Swapping side chains on an antibody against a winged helix-turn-helix protein

The starting design is an antibody Fv, a paired heavy and light variable domain, set against the helices and loops of a winged helix-turn-helix domain-containing protein. All structures and binding effects here are model predictions, and experiments might show something different.

Target: MEFIKPRRKITYKERIQQIGELLNKYGEVSQIDLFKKWQITPHYIRTLLLYAKQVYTYAEYDEENGVLYIPERKQKGEASNE

Starting design: VH: EVQLQESGPSLVKPSQTLSLTCSVTGDSITDGIWSWIRKFPGNKLEYMGYIAFFGDTYYHPSLKSRISITRDTSKNQHYLQLSSVTTEDTATYYCANTDEGYWGEGTLVTVSA VL: DIVLTQSPATLSVTPGDSVSLSCRASQSVEPFLHWYQQKSHESPRLLIKYATFLESGIPSRFSGSGSGTDFTLSINSVETEDFGMYFCQQLSSKTLTFGGGTKLEIK

Predicted complex (target, then binder):
């Protein structure tokens, strides 16, 4: 499946908003998901996730797995698979 | 059209600090990741570090004690400082934004007595 | 650090030949591997991102494949402008690393 490039440059502010939307919708957002969505480097994604953690203070960041998540919702999701 | 241009001295003496400037035109350094990468004689590439859109930095661990990457957003420039250089720091230095595919032309810096 | 070993170090071919360049990682980096081309006196040029995705503006004779630790850059019918250095780069770990490069030269 070919990635479709955006018609215009997406700013970091728009990326932070999109991270928040994904975070609230799914309870988490991963580095891999953002790679597939934006085709930007892991370094840029990591800095966006670190900044997003400061903006969305209810979230926590799992640096080893590259995942920003809402702890309450992650625990509920993990319980369904345990 | 976005252009990146490295500038600074081409010759630096051992033990001194190498200082380079990346001047960016056509895009703002207040967004994205702005990196320094160097190529040694023999074509070995090393990713040195970056400064991010909010001012946060990352440095390669082997350089951590000697490297500083800073910026001046009013001039749309970012800077590399590498202290205590040796002849092993002789390389072509590039500034880049690899997410957008922007690379400077590179500048050769020779460290020699 | 994740070590990337590129082979061969030098590959001599005639225009029109098809070639494959290898990049092997010391641990899995899939899919976080990029391929760059660098000609003499030029800056690196991104060819392939995420192991298999062709960068916009890169000719379709370039392709990437592989998984886990073993990755291949293929050039179908080498053209004269393709001669130069080729590097792989892993983006899986915090410490980004490049391979040592493969020189593609005219036979």
């Amino acid at each position: 499946m070919e990635f479709i490039k955006p018609r215009r440059k997406i700013t970091y502010k728009e990326r932070i908003q999109q991270i928040g939307e994904l975070l609230n919708k799914y309870g988490e957002v991963s580095q891999i998901d953002l790679f597939k969505k934006w085709q930007i480097t892991p370094h840029y994604i990591r800095t966006l996730l670190l900044y997003a953690k400061q903006v969305y203070t209810y979230a926590e960041y799992d640096e080893e797995n590259g995942v920003l998540y809402i702890p309450e919702r992650k625990q509920k999701g993990e319980a369904s698979n345990e | 059209e976005v252009q990146l241009q490295e500038s600074g001295p081409s010759l630096v003496k051992p033990s001194q600090t190498l200082s380079l400037t990346c001047s960016v035109t056509g895009d703002s350094i207040t967004d994205g990741i702005w990196s320094w990468i160097r190529k040694f004689p023999g074509n070995k590439l090393e990713y040195m570090g970056y400064i991010a859109f909010f001012g946060d930095t990352y440095y390669h661990p082997s350089l951590k004690s000697r490297i500083s990457i800073t910026r001046d957003t009013s001039k749309n420039q970012h800077y590399l400082q590498l202290s205590s250089v040796t002849t092993e720091d002789t390389a072509t230095y590039y500034c880049a934004n690899t997410d957008e595919g922007y690379w400077g032309e590179g500048t050769l810096v020779t460290v020699s007595a | 650090d994740i070590v990337l070993t590129q082979s061969p170090a030098t590959l001599s071919v005639t225009p029109g030949d098809s070639v494959s360049l290898s990049c092997r990682a010391s641990q899995s980096v899939e899919p976080f591997l990029h391929w760059y081309q660098q000609k003499s006196h030029e800056s690196p040029r991104l060819l392939i991102k995420y192991a298999t995705f062709l960068e916009s503006g890169i000719p379709s004779r370039f392709s990437g494949s592989g998984s886990g630790t073993d990755f291949t850059l293929s050039i179908n019918s080498v053209e004269t402008e393709d001669f130069g250095m080729y590097f792989c780069q892993q983006l899986s770990s915090k410490t980004l690393t490049f391979g040592g490069g493969t020189k593609l030269e005219i036979k």

Numbering runs sequentially along each chain, without a standard antibody scheme. The heavy chain lies along the target helix bearing H43, Y44, T47 and Y51, and reaches the target's K9, T11 and Y12. The light chain meets the target around F35 and the Q39–T41 loop. Each variant is built on the best design so far, called the parent.

The first variant combines heavy-chain F53T, F54H and D56P, all in CDR-H2. F53 nestles among target Y12, Y44, T47, L48 and Y51, F54 rests on T47 and Y51, and D56 grazes L50. Computed binding goes down sharply, and no reliable pose emerges. Losing the broad aromatic contact of F53 is a plausible cause, though the swaps can't be separated.

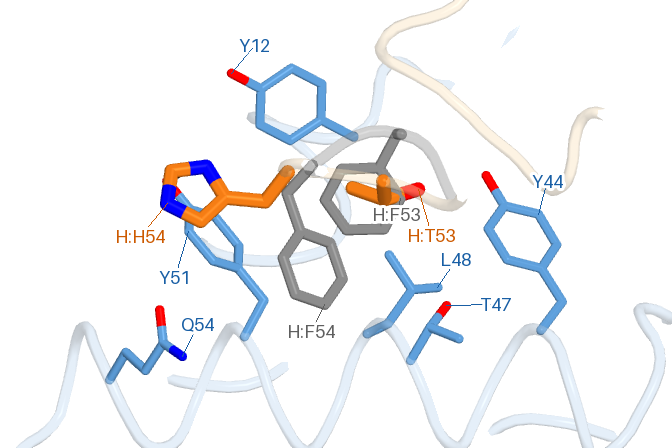
Heavy-chain F53T and F54H near target Y12, Y44, T47 and Y51, with old side chains gray, new ones orange and target residues blue. These views use one predicted model apiece and draw its polar contacts as dashes; some don't hold up in repeat predictions, and the text doesn't count them.

Next come heavy-chain T30K, I33H, A52N and D99G. T30 brushes target Y12, I33 touches Y44 and T47, and A52 sits against T47. D99 contacts Y44 and hydrogen-bonds to target T41, including its backbone. The set sends computed binding far down, leaving the placement uncertain. Glycine can't replace the aspartate's side-chain bonds, which may be part of the cost.

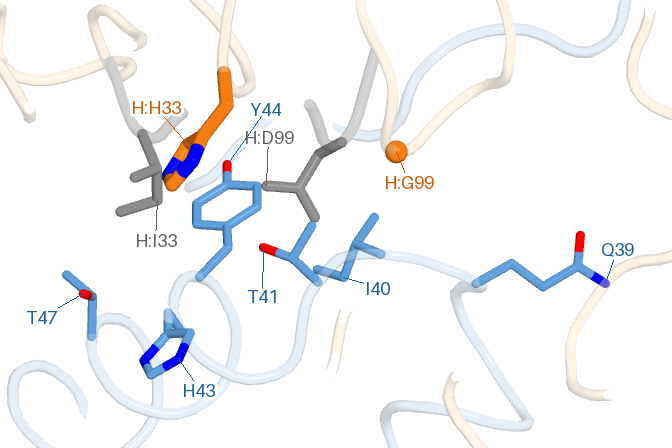
Heavy-chain D99G and I33H beside target T41, H43, Y44 and T47.

Heavy-chain A52D alone changes the small residue facing target T47. Computed binding goes down. The aspartate still touches T47, and heavy-chain F54 picks up target Y12, but heavy-chain I33 loses T47, heavy-chain F53 loses Y51, and light-chain K94 loses its salt bridge to target E63. A larger, charged group probably fits this close approach poorly.

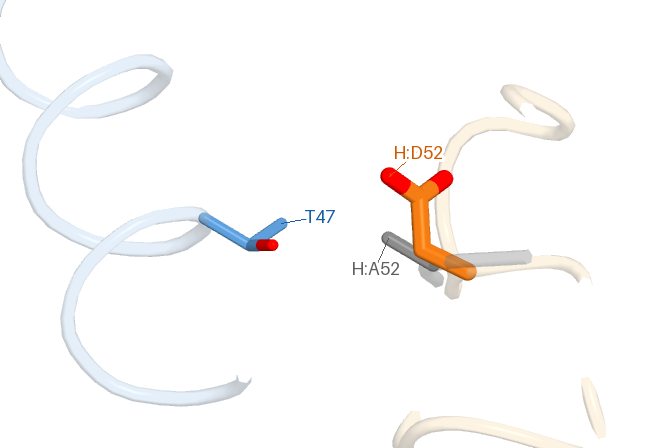
Heavy-chain A52D next to target T47.

Heavy-chain I33F puts an aromatic ring where isoleucine meets target Y44 and T47. On this parent, computed binding goes down. There is no dependable pose, so contacts can't tell us why.

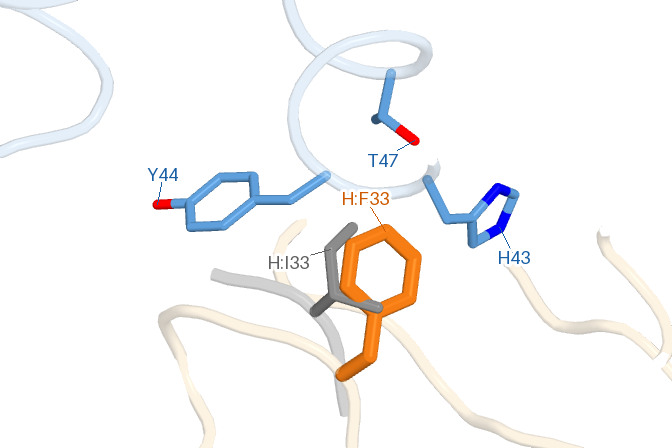
Heavy-chain I33F with target H43, Y44 and T47.

Another variant joins heavy-chain F54Q with light-chain F32Y and L91V. The old residues touch target T47 and Y51, F35, and T41, respectively. Computed binding goes up, and this becomes the parent. Heavy-chain Q54 keeps the Y51 contact, light-chain Y32 spans target F35 and P42, and light-chain V91 only skims P42 and H43. Light-chain Y50 also settles against target I40. The light chain may fit better around this loop, but no single swap can claim the gain.

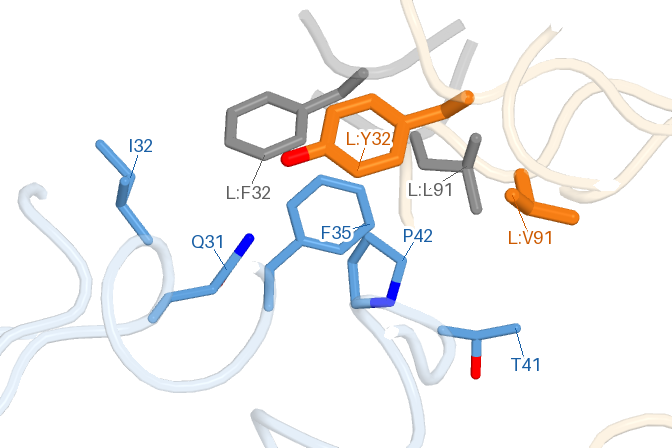
Light-chain F32Y and L91V around target F35, T41 and P42.

Heavy-chain D99Q is then tried with light-chain Y32L and L54H. D99 holds target T41 through hydrogen bonds, Y32 covers F35 and P42, and L54 has no lasting contact. Down goes computed binding, by a wide margin, with no trustworthy pose. Glutamine is longer than aspartate and uncharged, while leucine lacks tyrosine's flat face, so either could spoil the fit.

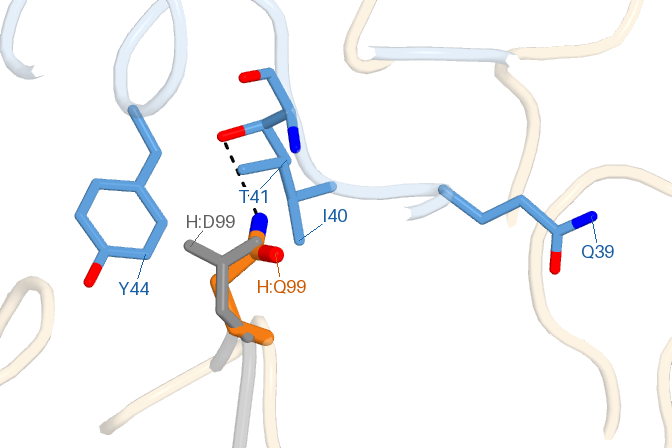
Heavy-chain D99Q near target I40, T41 and Y44.

Heavy-chain D27A and Y58F arrive with light-chain F53K and L54I. D27 forms a salt bridge with target K9, Y58 touches H43, F53 grazes Q39, and L54 stays clear of the target. Computed binding goes down. None of the replacements holds a contact, and heavy-chain A52 comes away from target T47. The missing charge pair with K9 is one likely contributor.

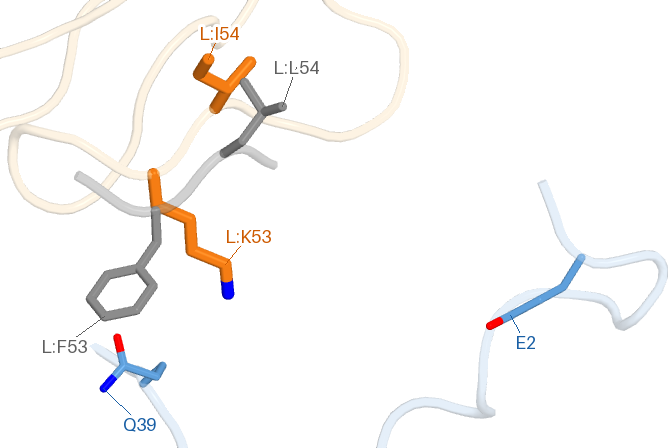
Light-chain F53K and L54I with target E2 and Q39.

The next set is heavy-chain T30I and Q54I plus light-chain P31Y. T30 lightly touches target Y12, Q54 lies against Y51, and P31 against F35. The result is a steep move down in computed binding. Both isoleucines keep the old contacts, but light-chain Y31 no longer meets F35. Despite a few new contacts elsewhere, heavy-chain D31 stops leaning on target Y12 and heavy-chain A52 leaves T47. Proline's compact, rigid ring may suit its spot better than tyrosine.

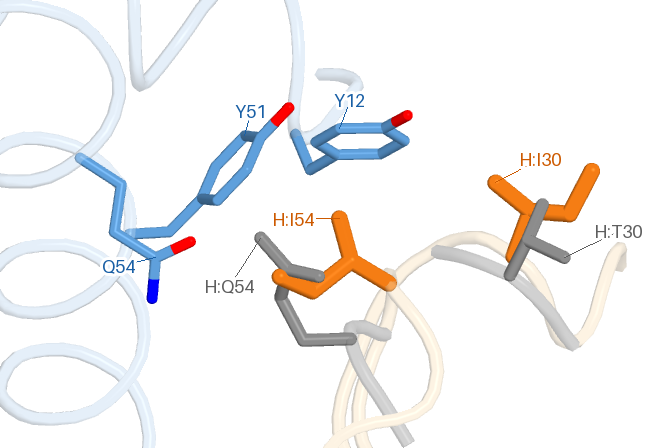
Heavy-chain Q54I and T30I near target Y12 and Y51.

Heavy-chain D31L replaces an aspartate that touches target T11 and Y12 and hydrogen-bonds to the Y12 backbone. This single swap takes computed binding a long way down, and the pose becomes unreliable. Leucine has a similar branched shape but can't accept a hydrogen bond, which suggests that polarity matters here.

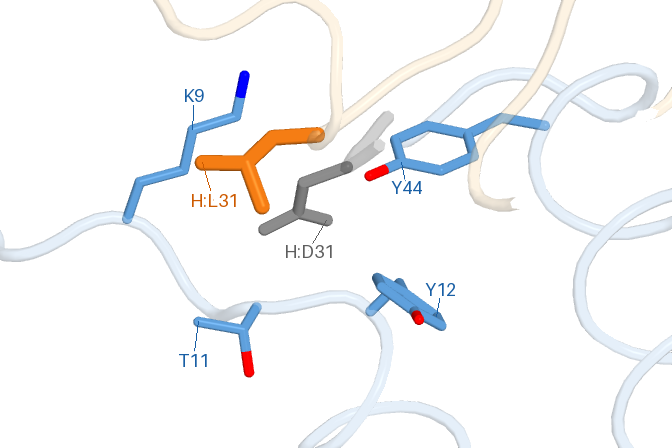
Heavy-chain D31L beside target K9, T11, Y12 and Y44.

Heavy-chain Y50W and D56F are combined with light-chain P31A. Y50 rests on target H43, D56 brushes T47, and P31 touches F35. Computed binding goes down heavily. The antibody shifts: heavy-chain W50 meets target T47, and heavy-chain F56 spreads over target T47, L50, Y51 and Q54. Meanwhile light-chain A31 lets go of F35, and heavy-chain D99 loses its bond to the target's T41 backbone. The new hydrophobic patch seems a poor trade for the original seating.

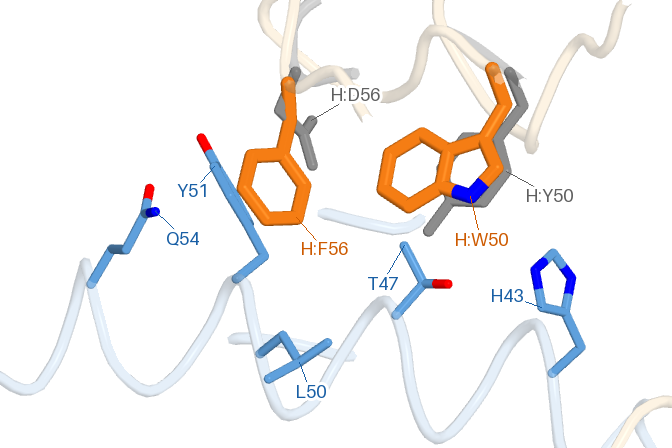
Heavy-chain D56F and Y50W near target H43, T47, L50 and Y51, with the old binder laid onto the new pose.

Heavy-chain G32E adds a charged side chain to a glycine that just reaches target Y44. Computed binding goes down markedly, with no settled pose. The loop may lack room, or may need a backbone shape that glycine allows.

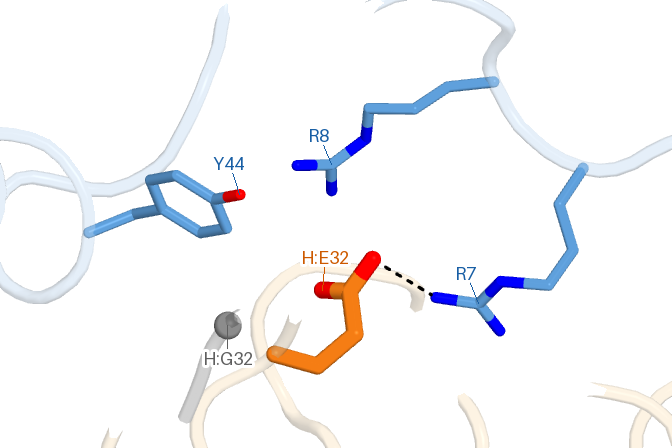
Heavy-chain G32E with target R7, R8 and Y44.

Heavy-chain G32L gives the same glycine, beside target Y44, a hydrophobic side chain. Again computed binding goes far down and the pose is unresolved. Since charged and greasy replacements both fare badly, size or backbone geometry is a likelier explanation than charge.

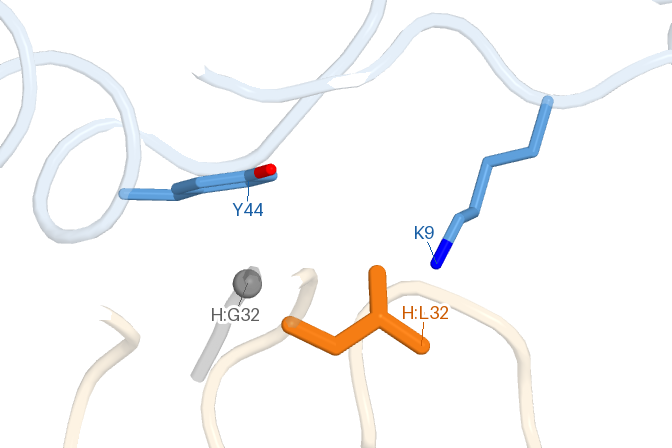
Heavy-chain G32L near target K9 and Y44.

Heavy-chain I33F returns, now on the parent carrying heavy-chain Q54 and light-chain Y32 and V91, where I33 touches only target Y44. This time computed binding goes up, and the variant becomes the parent. The ring spans target H43, Y44 and T47, and light-chain V91 meets T41, although heavy-chain D99 loses its hydrogen bonds to T41. The earlier swaps may have changed the seating enough to accommodate the ring. A swap rejected on one parent can be worth revisiting on another.

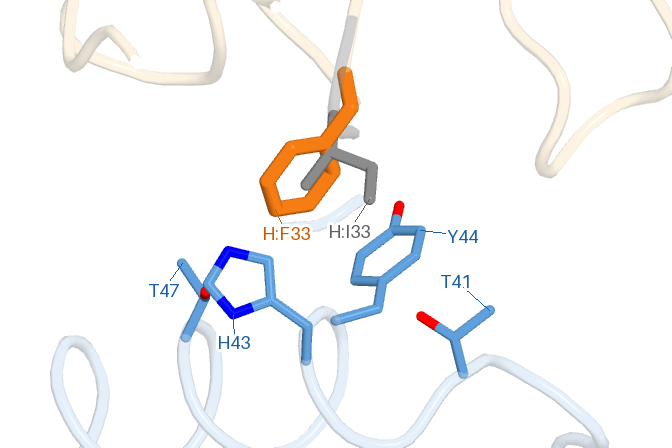
Heavy-chain I33F among target T41, H43, Y44 and T47.

Heavy-chain T30S, T98I and G101A come with light-chain F53T. T30 grazes target Y12, T98 and G101 have no steady contact, and light-chain F53 lies on target E2 and F3. Up goes computed binding, giving a new parent. The new residues touch little: S30 skims target Y12, I98 T41, and T53 Q39. However, heavy-chain D99 regains its bond to the T41 backbone and meets I40, while heavy-chain D31 reaches K9. Heavy-chain Y50 gives up a hydrogen bond to target H43. The benefit may be indirect, perhaps through the positioning of CDR-H3.

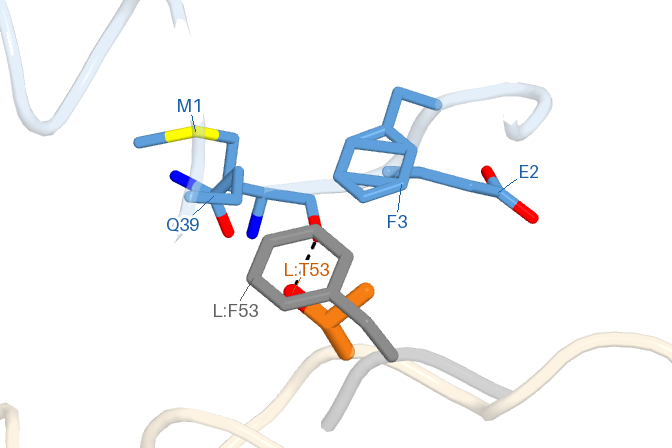
Light-chain F53T with target E2, F3 and Q39.

Heavy-chain G32S and F53I are tried alongside light-chain Y50K and S92V. G32 borders target Y44, and F53 fills the patch between Y12 and Y51. Y50 touches target F35, Q39 and I40 and bonds to the I40 and T41 backbone, while S92 brushes P42. Computed binding goes down sharply, with no credible pose. Removing two well-connected rings while altering the sensitive glycine offers several possible causes.

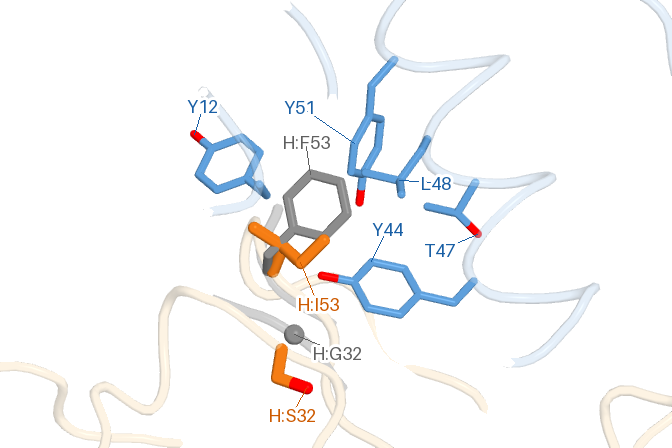
Heavy-chain F53I and G32S near target Y12, Y44, T47, L48 and Y51.

The best design overall carries heavy-chain T30S, I33F, F54Q, T98I and G101A with light-chain F32Y, F53T and L91V. Its computed binding is far above that of the start, and its interface is predicted with confidence.

Final design: VH: EVQLQESGPSLVKPSQTLSLTCSVTGDSISDGFWSWIRKFPGNKLEYMGYIAFQGDTYYHPSLKSRISITRDTSKNQHYLQLSSVTTEDTATYYCANIDEAYWGEGTLVTVSA VL: DIVLTQSPATLSVTPGDSVSLSCRASQSVEPYLHWYQQKSHESPRLLIKYATTLESGIPSRFSGSGSGTDFTLSINSVETEDFGMYFCQQVSSKTLTFGGGTKLEIK

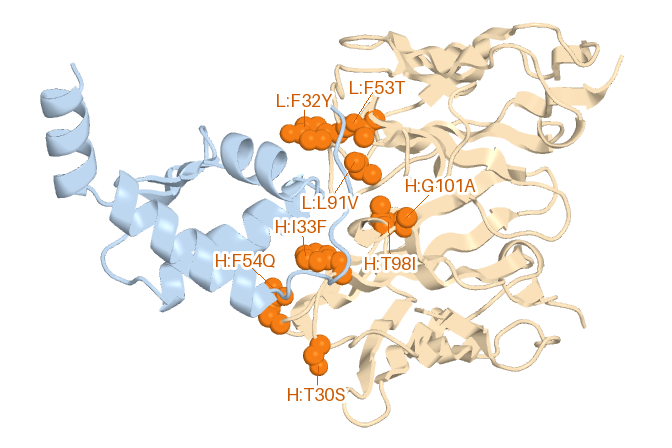
The final complex, with the target pale blue, the antibody pale orange and side chains that differ from the start as orange spheres.

For this target, the predictions favor aromatic rings against the helices. Heavy-chain F53 covers the patch of target Y12, Y44, T47, L48 and Y51, and heavy-chain Y50 meets H43. Heavy-chain F33 spans target H43, Y44 and T47, though it helps only in the right surroundings. Light-chain P31, Y32 and Y50 gather around target F35, with Y32 also hydrogen-bonding to Q31 and Y50 to the loop backbone.

They also favor short acidic side chains at the target's polar sites: heavy-chain D27 for K9, D31 for the Y12 backbone and Y44, and D99 for T41. Of these, only D31 is tested alone. The predictions argue for keeping glycine at heavy-chain 32 and a small, uncharged residue at heavy-chain 52, and against trading the polar anchors or the existing pose for extra hydrophobic surface.